# Reshaping a minibinder against an HPt domain

A lone arginine stands out in the binding site of this target, an HPt domain-containing protein from Lactobacillaceae. It sits on a largely helical surface that mixes hydrophobic side chains with amides and acids. The binder has 63 residues in three helices, the first of which supplies most of the interface. All structures and binding outcomes here are computed, not measured.

Target sequence: MNRMQQRAANYARVLNDVIEKMQSIQDDLNPKFEKIKTALAAGNLTAMKSSEYLKIQGDFQRGTDDYGKLAEKLHSVKAPAKLMGIHLSLVQALQNYTQACQNMIESMKDDRTVDESAFQAAEEAQDLYLDKISKYLMKMGQLSQ

Starting binder: STERRERTLNTMMGYYVVLVMLLIEVLGSDELRELLSETMAKFDEDTKKAVERAKKTVAEARS

A model of the two together, with the target as the first chain:
């Protein structure tokens, strides 16, 4: 395998690791996110134990830190030349997704009060950037020969 | 909603799989074939359906 083929193979390995870990983090965090959203909709975060709320908050922070590490890993890998532009867009979308996750954590106060406007804005940004990641992966497939 | 996020994640996995399949075809890498096979072995039915939809969408976009 020549150097350009090795670059493409290494890119595929890194992308596989990033995507699998993103899915793993999402599988862990989505039920916890659902608990917070349900409590917010009911207007009753105080029905949730303080220890459970703080644990969920901490789990969100750990997952967000892990997304940031995945973004750094993806940014550091050399994409095939044909895919470089879309790759950089993919990196930016993952960075922006990570920032949206951080913004959501910041909307959740330690005393179980939530800035609901900030929480909703963060959720909308998370959904936007997940959609963009999906679209950039589709475009990479379209451009790949 | 969580359901929307799960659908988006499944779609993302589908496009990822199609991208790697196309790279494997160009590279002929047994390592990448094995890696993708291990990844796909973990998929539930919704994710498998997302892969089939992604194959169709990417094939149509390339034609």
């Amino acid at each position: 395998m020549n150097r350009m083929q090795q670059r493409a193979a290494n890119y595929a390995r890194v992308l596989n690791d990033v995507i699998e870990k993103m899915q793993s983090i999402q599988d862990d965090l989505n039920p916890k996110f659902e608990k917070i959203k349900t409590a917010l909709a009911a207007g009753n975060l105080t029905a949730m134990k303080s220890s459970e709320y703080l644990k969920i908050q901490g789990d969100f922070q750990r997952g967000t830190d892990d997304y940031g590490k995945l973004a750094e890993k993806l940014h550091s890998v050399k994409a095939p030349a044909k895919l470089m532009g879309i790759h950089l867009s993919l990196v930016q979308a993952l960075q922006n997704y990570t920032q949206a996750c951080q913004n959501m954590i910041e909307s959740m106060k330690d005393d179980r009060t939530v800035d609901e406007s900030a929480f909703q804005a963060a959720e909308e940004a998370q959904d936007l950037y997940l959609d963009k990641i999906s679209k950039y992966l589709m475009k990479m497939g379209q451009l790949s020969q | 909603s969580t359901e929307r996020r799960e659908r988006t994640l499944n779609t993302m996995m589908g496009y990822y799989v199609v991208l790697v399949m196309l790279l494997i075809e160009v590279l002929g890498s047994d390592e990448l074939r094995e890696l993708l096979s291990e990844t796909m072995a973990k998929f539930d039915e919704d994710t498998k359906k997302a892969v089939e939809r992604a194959k169709k969408t990417v094939a149509e976009a390339r034609s």

Each mutant is made from, and compared with, the working design, meaning the best variant so far. Changes are always in the binder, and target residues are identified as such.

## 1. M12→I

Is it true that M12→I would leave binding unaffected?

No, predicted binding rises sharply. In the first helix, M12 rests against target M22, I133 and S134. Isoleucine gives up target M22, keeps the others and adds target I19, L130 and L137. Its compact, branched shape probably fits this hydrophobic patch better than flexible methionine. The change enters the working design.

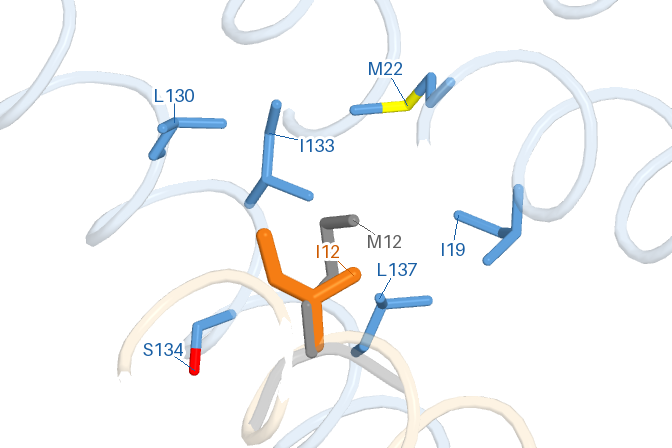
M12→I beside target I19, M22, L130, I133 and L137, with the old side chain gray, the new one orange and target residues blue. Throughout, dashed lines are the polar contacts of just the one model drawn; the discussion ignores those that don't recur across predictions.

## 2. L27→K and K42→Y

What is the binding outcome of L27→K with K42→Y?

Greatly impaired binding is predicted. L27, ending the first helix, lies against target Q5, A8 and A9, while K42 in the second only grazes target E20. The mutant cannot be placed reliably, so its contacts are unknown. A charge may be unwelcome beside those alanines, but either change could be responsible.

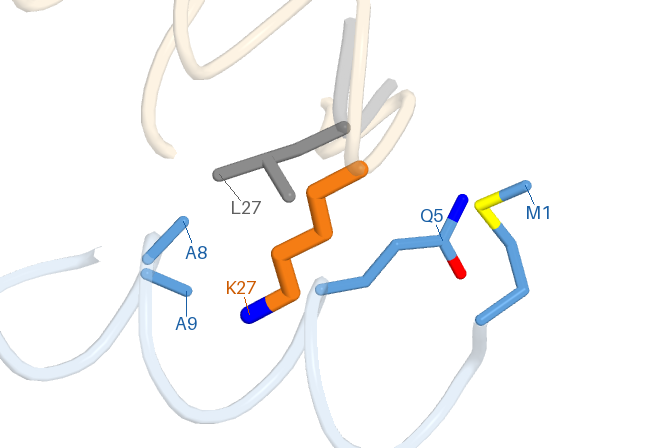
L27→K with target M1, Q5, A8 and A9.

## 3. L35→V

Does L35→V favour binding or disfavour it?

It strongly disfavours predicted binding. From the second helix, L35 touches target R13, the site's lone arginine, and target N16. Valine retains only the latter. It is still hydrophobic, so its shorter reach, and perhaps its weaker preference for helices, may explain the loss.

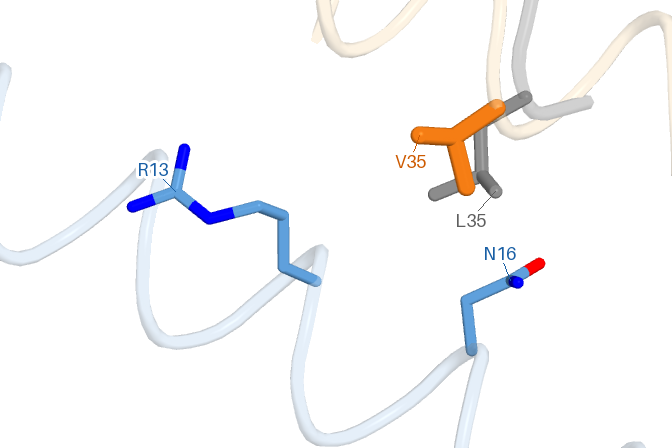
L35→V with target R13 and N16.

## 4. T8→L and L35→N

Would T8→L with L35→N leave binding as it is?

No, modelled binding drops steeply. In the first helix, T8 touches target L130 and hydrogen-bonds to target D131. Leucine touches both, plus target D127, but cannot make that bond. N35 loses the hold on target R13 and N16. The valine mutant makes position 35 a plausible culprit, though these two changes are not separated.

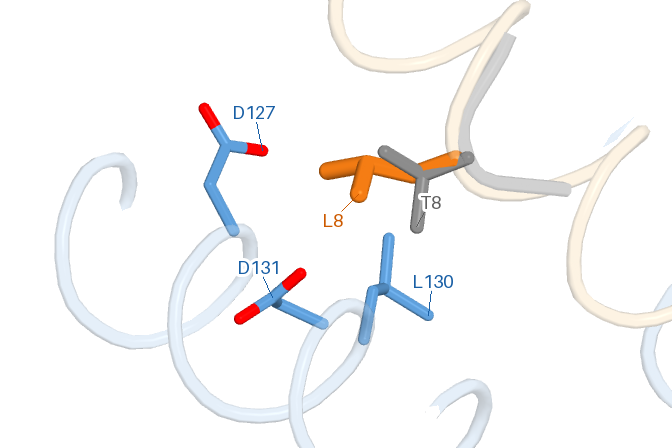
T8→L with target D127, L130 and D131.

## 5. R62→N

How does binding fare with R62→N?

It is predicted to weaken. Near the binder's tail, R62 hydrogen-bonds to the backbone of target G141 and S144 and leans on target Q142. Asparagine merely brushes target Q142 and Q145, and binder A61 loses its backbone bond to target Q142. The shorter side chain probably cannot span the gap.

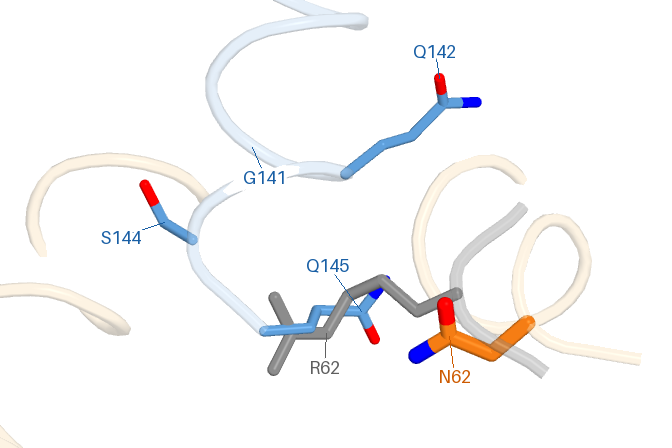
R62→N with target G141, Q142, S144 and Q145.

## 6. L9→N and M13→R

Do L9→N and M13→R together help binding or hinder it?

They hinder it in the prediction. These first-helix residues originally touch target Q26 and I19, respectively. N9 now hydrogen-bonds to target Q23 and Q26, and the new arginine forms salt bridges with target E20 and D27. However, binder positions 12 and 13 both lose target I19, suggesting that the polar gains do not repay the lost hydrophobic packing.

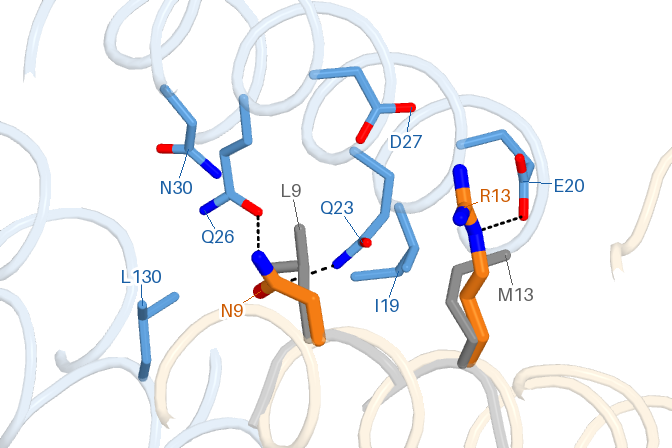
L9→N and M13→R with target I19, E20, Q23, Q26 and D27.

## 7. L32→S and R62→I

Is binding indifferent to L32→S with R62→I?

No, computed binding falls greatly, and no dependable bound arrangement emerges. L32 in the second helix covers target A9 and A12, a job for which serine seems too small and polar. Isoleucine's side chain cannot reproduce the bonds from R62 to target G141 and S144. Both changes may contribute.

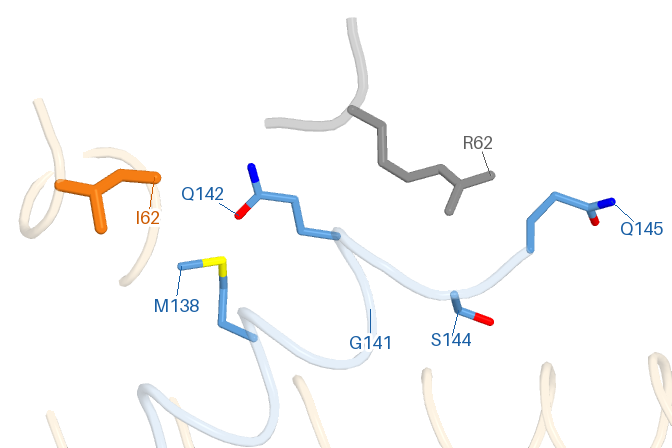
R62→I, laid onto the earlier design's pose, with target G141, Q142 and S144.

## 8. I12→V and Y15→R

What becomes of binding with I12→V and Y15→R?

It is predicted to suffer badly. I12 fills the patch around target I19 and I133, while Y15, a turn along, lies on target L137 and M138. The mutant's placement is uncertain. Shrinking one side chain and charging the other plausibly spoils this hydrophobic region, though their shares are unknown.

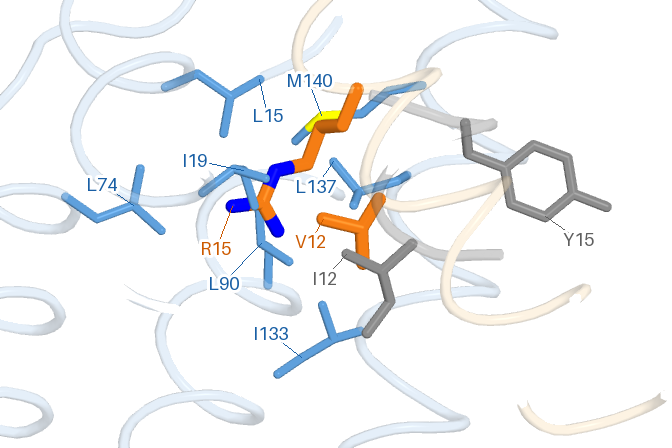
I12→V and Y15→R, laid onto the earlier design's pose, with target L15, I19, I133, L137 and M140.

## 9. L9→E and V26→I

Does pairing L9→E with V26→I favour binding or disfavour it?

It disfavours modelled binding. E9 keeps leucine's contact with target Q26 and adds a hydrogen bond to target N30. Position 26, late in the first helix, only skims the target with either side chain. Elsewhere, I12 loses target I19 and R62 loses its bond to target S144, which may outweigh the gain.

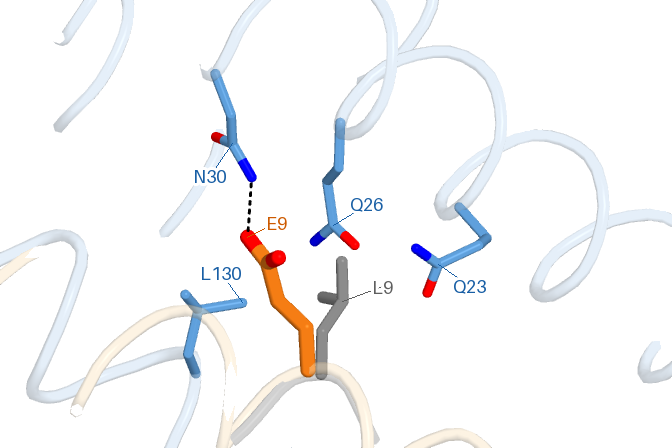
L9→E with target Q23, Q26, N30 and L130.

## 10. R5→H and Y15→F

Is it true that R5→H with Y15→F would make no difference?

No, predicted binding drops a long way. Early in the first helix, histidine replaces arginine's salt bridge to target D127 with a hydrogen bond, and loses the contact with target F33 and the bond to target Q126. F15 still covers target L137 and M138. Contacts also loosen around target G141, Q142 and S144, but neither change can be singled out.

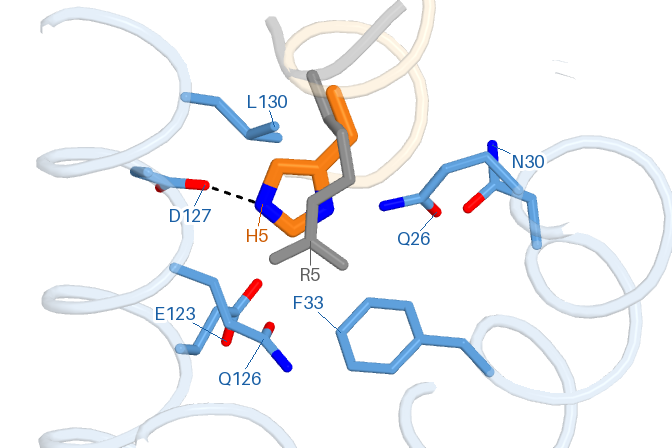
R5→H with target F33, Q126, D127 and L130.

## 11. R5→E

What is the binding outcome of R5→E?

Improved binding is predicted. Glutamate keeps the contact with target L130 and hydrogen-bonds to target Q26, but trades the salt bridge to target D127 for a nearby like charge. The local contacts do not readily explain the gain. New packing of L9 on target M22, Y16 on target A12 and E31 on target A9 may reflect better seating overall. The working design takes E5.

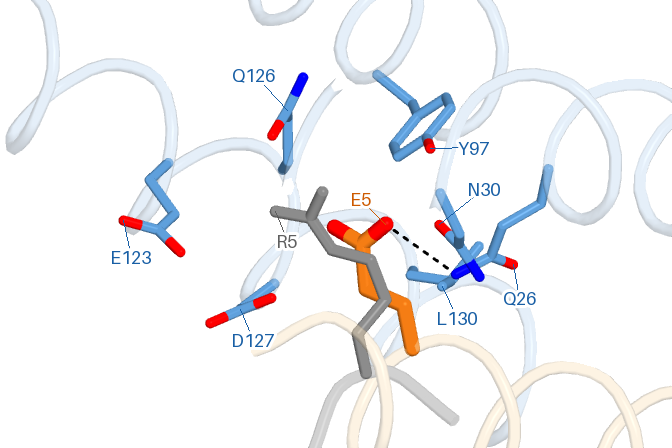
R5→E with target Q26, Q126, D127 and L130.

## 12. L22→N and V26→A

Do L22→N and V26→A work for binding or against it?

They work for it, by prediction. Late in the first helix, L22 simply touches target G141, whereas asparagine hydrogen-bonds to that residue's backbone and meets target S144 and Q145. A26 gives up valine's contact with target Q145, and binder G28 gains a backbone bond to target Q5. An amide may suit this polar end of the target, though the credit belongs to the pair. Both changes are carried forward.

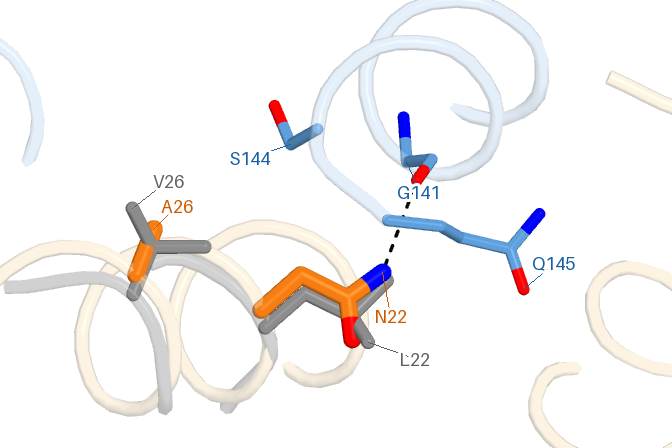
L22→N and V26→A with target G141, S144 and Q145.

## 13. R4→N

Would R4→N leave binding unaffected?

Yes, predicted binding is essentially the same. R4, early in the first helix, touches target D127 and forms a salt bridge with target D131. Asparagine keeps only a glancing contact with target D127, so the bridge appears dispensable, perhaps because water competes for it. The working design keeps R4.

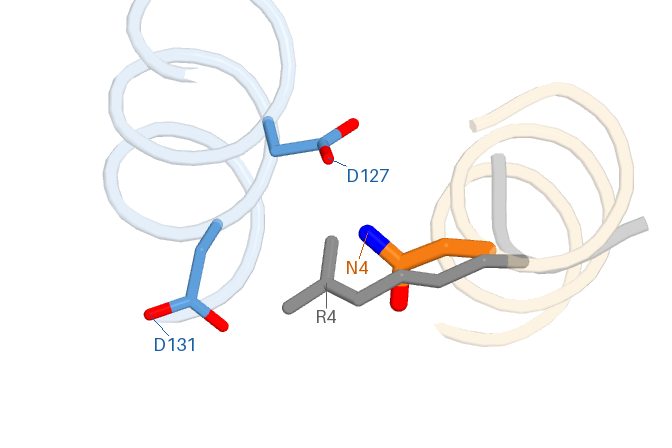
R4→N with target D127 and D131.

## 14. Y15→L and Y16→R

How does binding respond to Y15→L with Y16→R?

Severe impairment is predicted, with no trustworthy placement of the mutant. In the working design, Y15 covers target L137 and M138. Y16 lies against target A12, L15, N16 and I19 and hydrogen-bonds to that alanine's backbone. Removing both rings probably sacrifices broad packing, but neither change is tested alone.

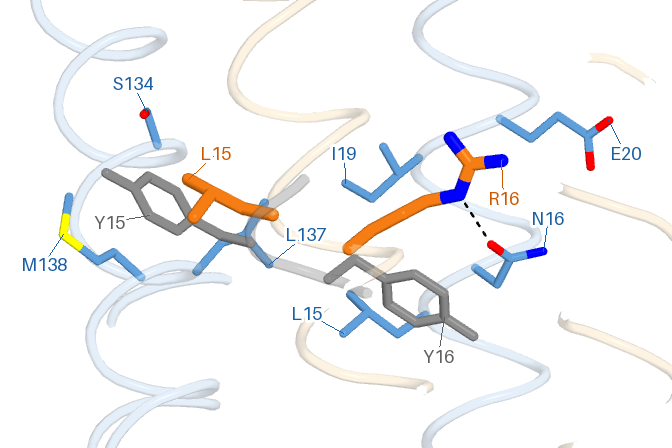
Y15→L and Y16→R with target L15, N16, I19, L137 and M138.

## 15. E5→R

Does E5→R favour binding or disfavour it?

Neither, the prediction suggests. Arginine recovers its salt bridge to target D127 and its bond to target Q126, while S1 loses a bond to target E123 and L9 loses target L130. These effects may cancel. Glutamate's earlier advantage does not reappear now that positions 22 and 26 differ, so it may depend on context. E5 stays.

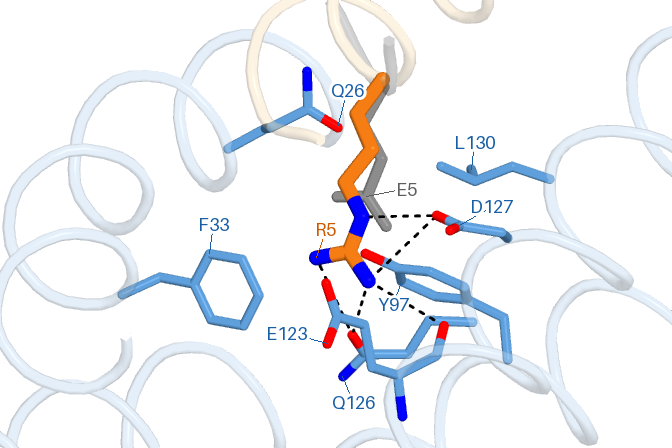
E5→R with target Q26, E123, Q126, D127 and L130.

## 16. N22→H

Is it true that N22→H would leave binding where it is?

Yes, computed binding hardly moves. Histidine preserves the bond to the backbone of target G141 and adds one to target S144, while G28 loses its bond to target Q5. Either side chain seems an adequate hydrogen-bond donor here. N22 is retained.

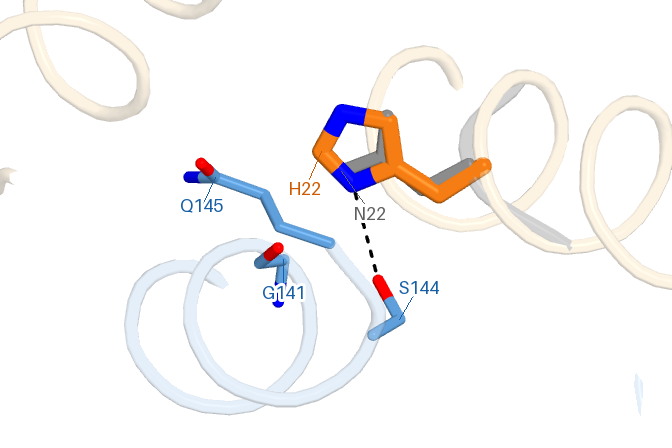
N22→H with target G141, S144 and Q145.

## 17. E5→I

What does E5→I do to binding?

Predicted binding is about unchanged. Isoleucine rests on target Q26 and L130, giving up the hydrogen bond to the former but removing the like charge beside target D127. S1 also loses its bond to target E123. The trade appears even, and E5 remains.

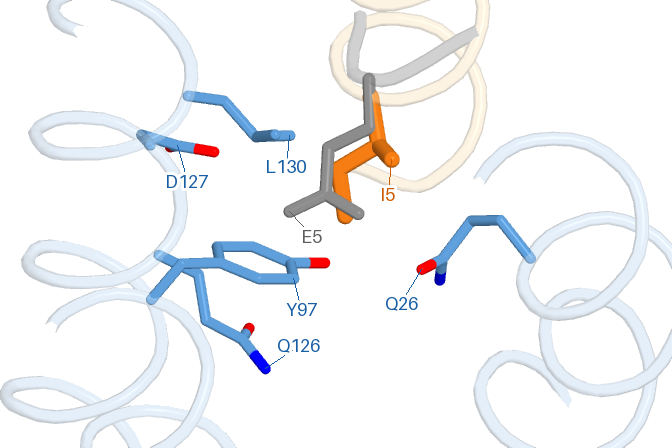
E5→I with target Q26, D127 and L130.

## The resulting design

The best design overall carries M12→I, R5→E, L22→N and V26→A. It is predicted to bind far better than the start, and its interface is modelled with confidence.

Final binder: STEREERTLNTIMGYYVVLVMNLIEALGSDELRELLSETMAKFDEDTKKAVERAKKTVAEARS

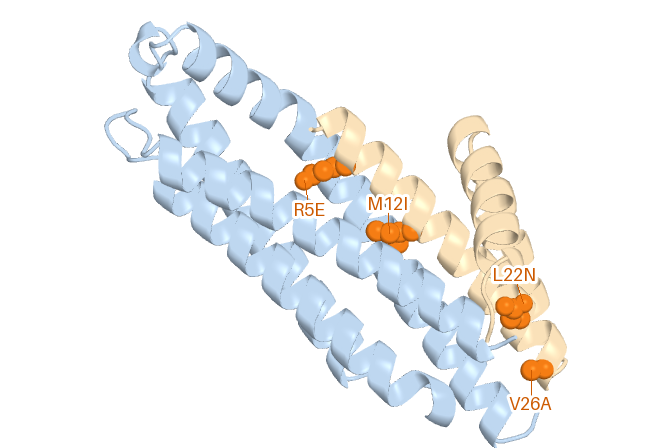
The final complex, with the target pale blue, the binder pale orange and side chains that differ from the start as orange spheres.

## What does this target want from a binder?

The predictions favour a closely fitted hydrophobic centre. The clearest evidence is for isoleucine at binder position 12, against target I19, L130 and I133, and for leucine at 35, long enough to reach target R13. Paired changes also support keeping L9, M13, L27, L32 and the tyrosines at 15 and 16, with less certainty about each.

Near the target's C-terminus, the predictions favour side chains that donate hydrogen bonds to its backbone: arginine over asparagine at binder position 62, and asparagine or histidine at 22, alongside A26. Positions 4 and 5 are more permissive. Asparagine serves at 4, and glutamate, arginine and isoleucine fare alike at 5 in the final setting, although histidine there is part of a much poorer pair.

The changes to avoid are shortening the side chains at 35 or 62 and replacing hydrophobic contacts along the main interface with polar or charged ones. An extra salt bridge or hydrogen bond does not by itself mean better predicted binding.